# Nanobody design against PtsN

The target was the PTS IIA-like nitrogen-regulatory protein PtsN from Alphaproteobacteria.

Target sequence: MDNFSDLLAADAVSSAVTLPNKKQLFQKLGQLAADAYGLDATEVIERITERERLGSTGFGGGIAIPHAKLDHLDKVHGVVVLLAEPIAFDAIDEAPVDVVFMLLSPSDSGAEHLKTLARVSRLLRNERHLARIRGVRSDAALYALLAGGETRDAA

Starting nanobody, numbered sequentially along the chain: EVQLVESGGGLVQPGGSLRLSCAASGFTSDLYYSAWFRQAPGKEREFVAESIDGFITFYGASVVGRFTMSRDDSKNTVYLQMNSLRAEDTAVYYCAAGNGETLEENLLYWGQGTLVTVSS

The predicted pose of the binder on its target:
Amino acid sequence: MDNFSDLLAADAVSSAVTLPNKKQLFQKLGQLAADAYGLDATEVIERITERERLGSTGFGGGIAIPHAKLDHLDKVHGVVVLLAEPIAFDAIDEAPVDVVFMLLSPSDSGAEHLKTLARVSRLLRNERHLARIRGVRSDAALYALLAGGETRDAA
Amino acid sequence: EVQLVESGGGLVQPGGSLRLSCAASGFTSDLYYSAWFRQAPGKEREFVAESIDGFITFYGASVVGRFTMSRDDSKNTVYLQMNSLRAEDTAVYYCAAGNGETLEENLLYWGQGTLVTVSS
Repeated sequence: MDNFSDLLAADAVSSAVTLPNKKQLFQKLGQLAADAYGLDATEVIERITERERLGSTGFGGGIAIPHAKLDHLDKVHGVVVLLAEPIAFDAIDEAPVDVVFMLLSPSDSGAEHLKTLARVSRLLRNERHLARIRGVRSDAALYALLAGGETRDAA
Repeated sequence: EVQLVESGGGLVQPGGSLRLSCAASGFTSDLYYSAWFRQAPGKEREFVAESIDGFITFYGASVVGRFTMSRDDSKNTVYLQMNSLRAEDTAVYYCAAGNGETLEENLLYWGQGTLVTVSS
């Protein structure tokens, strides 16, 4: 069973977050990346905003994957926000978004960047797994589910 | 050698539909990444849609809800279904693609484009 232990630090996940819009979400994502990984929050926010302007990274089902490449990364890093109330994101299905998984990749990581986007997308589209994500009540529970992942398809 | 050939462009009235095709040949394995871009006269190339490993598709802000990307692996062909066309969709449409091997070398291949004209 796949999990995200290779992408996530424990302090890179946040649940029950209340934010009014995409701009403030991106600010939160940048701050989490700075706190968890020592990254420049302004640069993170700028890069994911630039990507989002091309077209929404909300790909349906209440899920968005903001993403960008950064210099000076040695591997792909993830940041997860679970919103208490879904927000407008201009997603492909026009549904508001509550599950946000940001991906930040090394600037020279072509295939790895794309493979990671596909892996996260595949796991988040799993209805049972998504329902478990939406059911967590704390950051620690969210991290354990995403990084621990041992029993997600036991039914 | 690797080739991408776009087809299906033409003249269409506002509100009409077209389906573009991009036939890929010469790749050593299935496509991993495919995308459509367009360029109107005097403008920079604009992102239209992209698909990664068949599991995630992103669309440009100006076309979302009207255009749908799909593929037929048996024909190694990528499609763009364009509905509710508007005058501002007039452009040369380009297909881009790579497989796992070419993408590890940061190499995308491009077609030569197919013209779409939306006009009364």

Every structure and every ranking of binding here came from computational prediction, and none was measured.

## CDR2 and its neighbors

The first mutant combined I52W and F58N in CDR2. Ile52 had rested against the target's Leu114 and Leu117, and Phe58 against its Thr57, Phe59 and His67. The mutant ranked far below the parent sequence and could not be placed reliably on the target. Crowding at 52, loss of the ring at 58, or both could have been responsible.

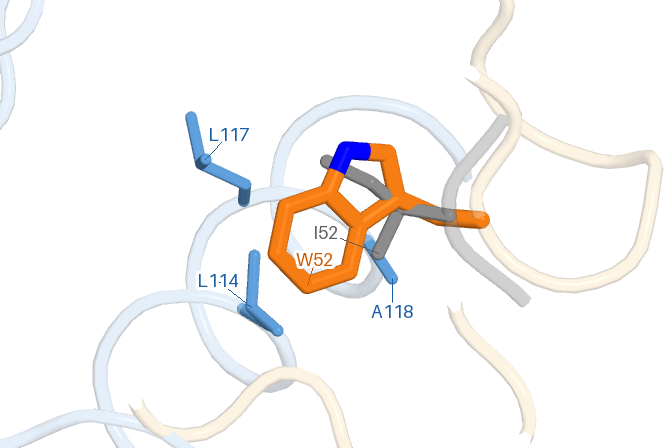
I52W is overlaid on the parent's pose near the target's Leu114, Leu117 and Ala118, with the old side chain gray, the new one orange and target residues blue. Only one of the repeated predictions is pictured each time, with dashes for its possible hydrogen bonds; the text counts only contacts that most of the models share.

I52L changed the same isoleucine, alongside Y59N, which replaced a tyrosine lying against the target's Ile92. This pair also ranked much lower. Leu52 kept both target leucines and reached Ala118, whereas Asn59 only grazed Ile92 and the target's Leu54 to Ser56 stretch. Lost nonpolar cover of Ile92 was a plausible cause, though neither mutation was tested alone.

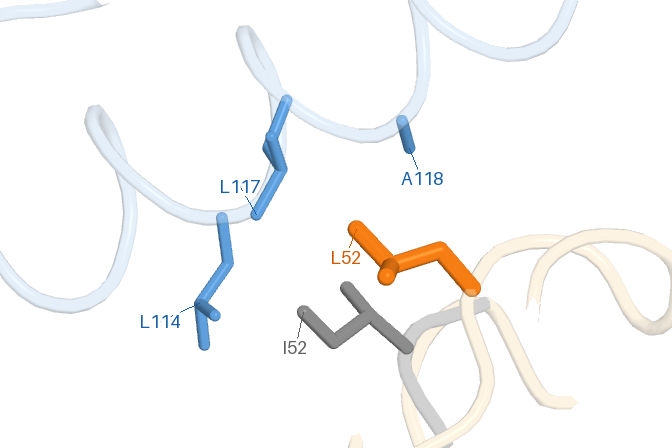
I52L is shown with the target's Leu114, Leu117 and Ala118.

F58W enlarged the ring beside the target's Thr57, Phe59 and His67, while E104M removed a CDR3 glutamate that touched its Ala111 and formed a salt bridge with Lys115. The result ranked lower. Trp58 retained the old contacts, reached Leu117 and hydrogen-bonded to the Thr57 backbone, and Met104 lay against Lys115. The missing charge pair or the bulkier ring may have outweighed those gains.

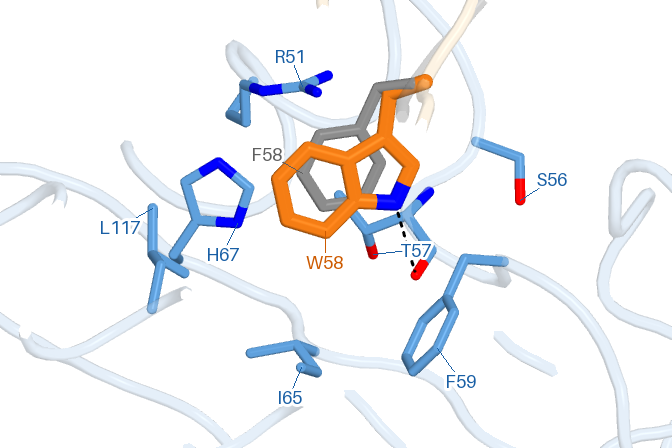
F58W is shown among target residues including Thr57, Phe59, His67 and Leu117.

Y32L replaced a CDR1 tyrosine that contacted the target's Leu114 and Lys115, and D53L replaced the aspartate paired with its Arg122. Together they ranked far lower, with no dependable binding position. Giving up an aromatic surface and a salt bridge at once probably cost too much.

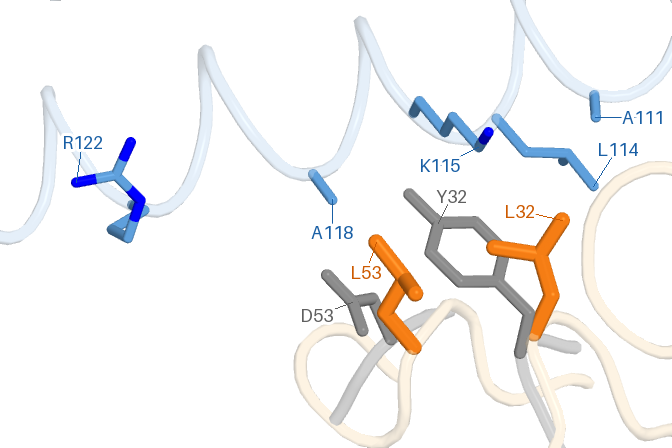
Y32L and D53L are shown near the target's Leu114, Lys115 and Arg122.

E50S altered only the glutamate that formed a salt bridge with the target's Arg51. The ranking fell steeply, and the modelled complex became uncertain. Serine is short and uncharged, so the result suggested that this ion pair helped anchor the nanobody.

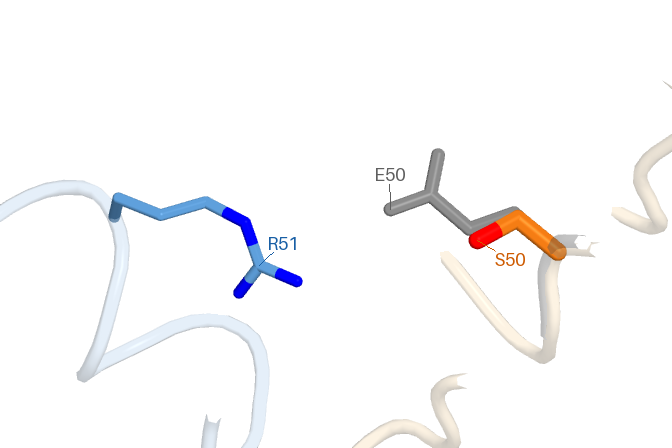
E50S is overlaid on the parent's pose beside the target's Arg51.

I52W, at the site facing the target's Leu114 and Leu117, was next paired with I56L, where isoleucine had touched its Phe59 and Ser121. This mutant ranked much lower and had no trustworthy placement. Both Trp52 mutants had now fared alike, hinting at too little room against the helix, although each carried a second mutation.

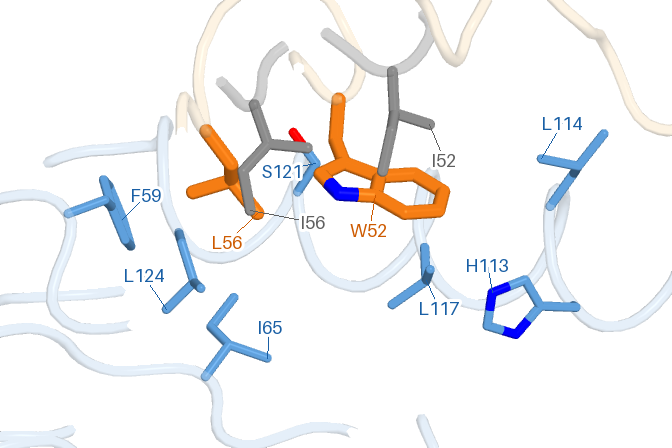
I56L and I52W are shown with target residues including Phe59, Leu114, Leu117 and Ser121.

Y33I and Y59L exchanged tyrosines that had met the target's Leu114 and Ile92, respectively. A large drop in rank followed, and the docking was again unreliable. Both replacements were hydrophobic, so ring size or shape may have mattered at one or both sites.

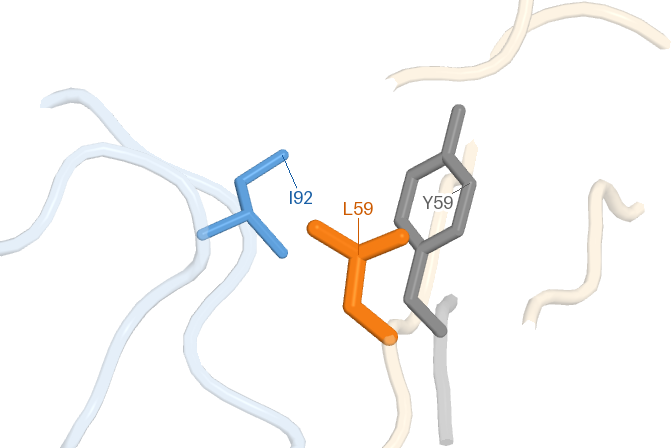
Y59L is shown beside the target's Ile92.

## The helical face from Leu114 to Arg125

Y32F removed the hydroxyl from the ring against the target's Leu114 and Lys115, and F55L shrank a side chain lying along its Arg122. The mutant ranked higher and became the parent sequence. Phe32 kept its partners and added Ala118. Leu55 touched Ala118 and Arg122, with a backbone hydrogen bond to Arg125. A closer nonpolar fit around the small target alanine may have helped, but the credit could not be divided.

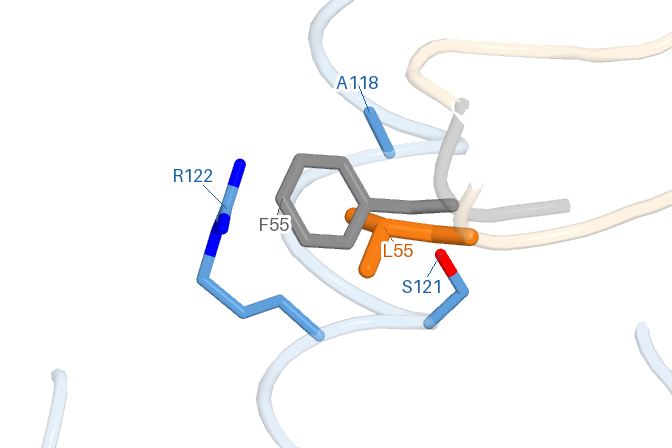
F55L is shown with the target's Ala118, Ser121 and Arg122.

F32Q put a polar amide in place of the ring now touching the target's Leu114, Lys115 and Ala118. It ranked lower. Gln32 left those partners and merely brushed Arg122, suggesting that this patch preferred a broad hydrophobic face.

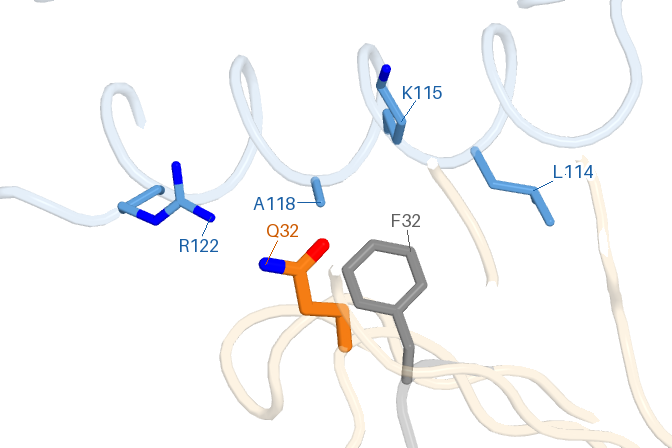
F32Q is shown with the target's Leu114, Lys115, Ala118 and Arg122.

L55D introduced a charge where leucine had met the target's Ala118, Arg122 and Arg125. With it came N106H, at a CDR3 residue only lightly touching the target's Gly110 and Ala111. The ranking was essentially unchanged, and the parent sequence was kept. Asp55 formed salt bridges with both arginines and retained the backbone hydrogen bond, while His106 stayed peripheral. The new charge pairs may simply have offset the lost nonpolar contact.

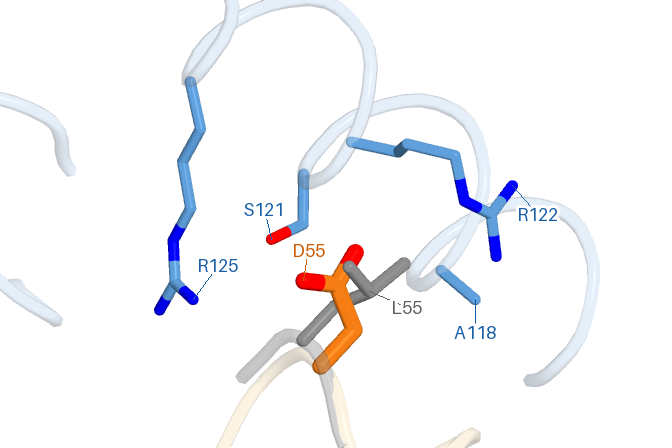
L55D is shown with the target's Ala118, Ser121, Arg122 and Arg125.

## The His67 patch and the CDR3 edge

F58Y added a hydroxyl to the ring against the target's Thr57, Phe59 and His67. This mutant ranked far lower. Tyr58 touched the same residues, so the contacts did not explain the drop. One possibility was that the hydroxyl became buried without a hydrogen-bond partner.

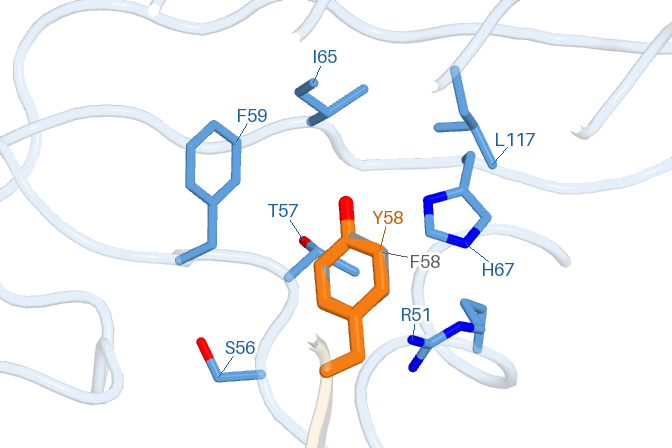
F58Y is shown among target residues including Thr57, Phe59 and His67.

L103F enlarged a CDR3 side chain that rested on the target's Leu114. The parent sequence ranked higher than this mutant. Phe103 kept Leu114 and added Ala111, but the rigid ring may have fitted less comfortably than leucine.

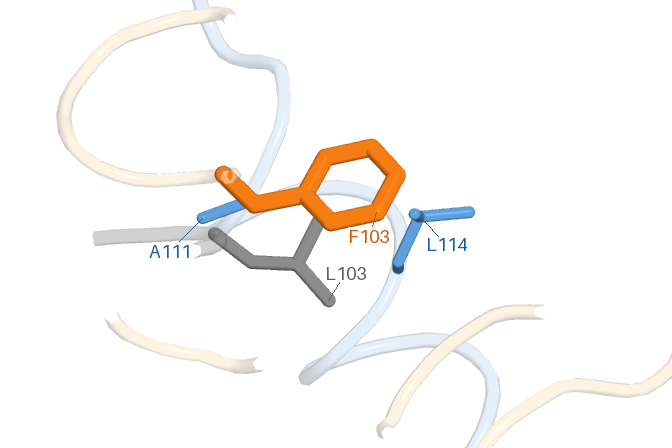
L103F is shown with the target's Ala111 and Leu114.

G100L added a side chain at a CDR3 position that had made no consistent contact with the target. It ranked higher and was carried forward. Leu100 lay against the target's Lys115, and the binder's Glu104 touched target Ala111, although Phe32 lost its contact with Ala118. Leucine probably covered the nonpolar stem of the lysine, and replacing glycine may also have steadied the loop.

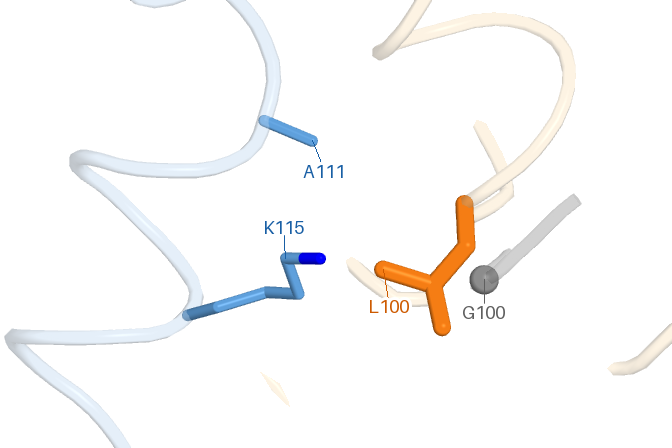
G100L is shown with the target's Ala111 and Lys115.

F58L removed the ring that met the target's Thr57, Phe59 and His67. The mutant ranked lower. Leu58 held Thr57 and Phe59 but lost His67, while the binder's Ile56 gained target Leu117. Taken with the tyrosine result, this suggested a site that needed both the reach and the nonpolar tip of phenylalanine.

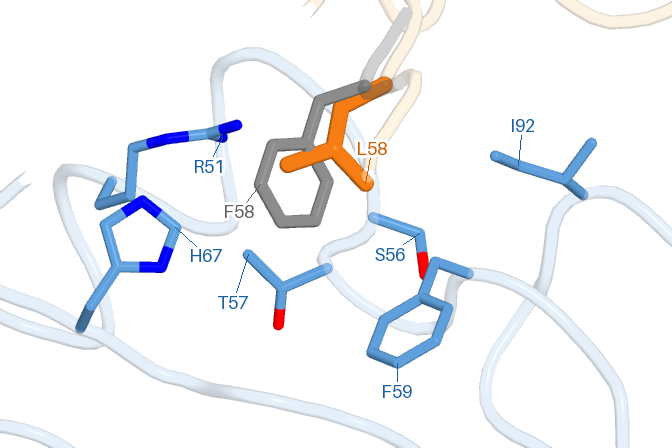
F58L is shown among target residues including Thr57, Phe59 and His67.

## The CDR2 turn beside Ser121

L55D was combined with I56L. Leu55 had touched the target's Ala118 and Arg122, with backbone hydrogen bonds to Ser121 and Arg125, and Ile56 had contacted its Phe59 and Ser121. The pair ranked higher and replaced the parent sequence. Asp55 made a salt bridge and a backbone hydrogen bond with Arg125, and Leu56 added Leu117 to its contacts. Elsewhere, the binder's Phe58 gained target Ile65, its Ile52 lost Leu117, and its Glu104 lost the salt bridge to Lys115. Charge pairing and repacking may both have contributed. Each mutation had appeared earlier with a different partner and no gain, so neither could be credited alone.

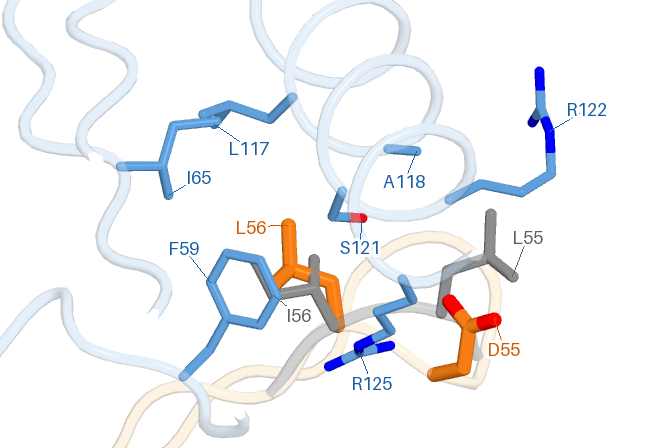
I56L and L55D are shown with target residues including Phe59, Leu117, Ser121 and Arg125.

## What the target wants

The best design carried Y32F, F55D, I56L and G100L relative to the start. It ranked far higher than the starting nanobody, with a confidently predicted interface.

Final sequence: EVQLVESGGGLVQPGGSLRLSCAASGFTSDLFYSAWFRQAPGKEREFVAESIDGDLTFYGASVVGRFTMSRDDSKNTVYLQMNSLRAEDTAVYYCAAGNLETLEENLLYWGQGTLVTVSS

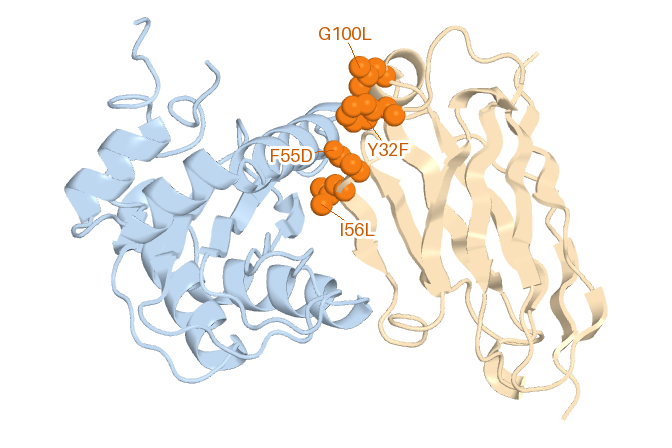
The whole final complex is shown with the target pale blue, the binder pale orange and side chains that differ from the start as orange spheres.

The predictions favor hydrophobic cover of the target's helix. The binder's Phe32, Tyr33, Ile52 and Leu103 surrounded Leu114, its Leu100 lay along Lys115, and its Leu56 spanned Phe59, Leu117 and Ser121. They also favor phenylalanine at binder position 58, against the target's Thr57, Ile65 and His67. Tyr59 covered target Ile92, and the framework's Ala61 shared a backbone hydrogen bond with target Leu54.

For polar contacts, the predictions favor an acid at binder position 50, facing the target's Arg51. Position 55 accommodated either leucine or an aspartate paired with target Arg125.

The clearest mutations to avoid, each tested alone, are E50S, F58Y, F58L, F32Q and L103F. Tryptophan at 52 or 58, loss of the tyrosines at 33 and 59, and loss of Asp53 also look unfavorable, although that evidence came only from paired mutations.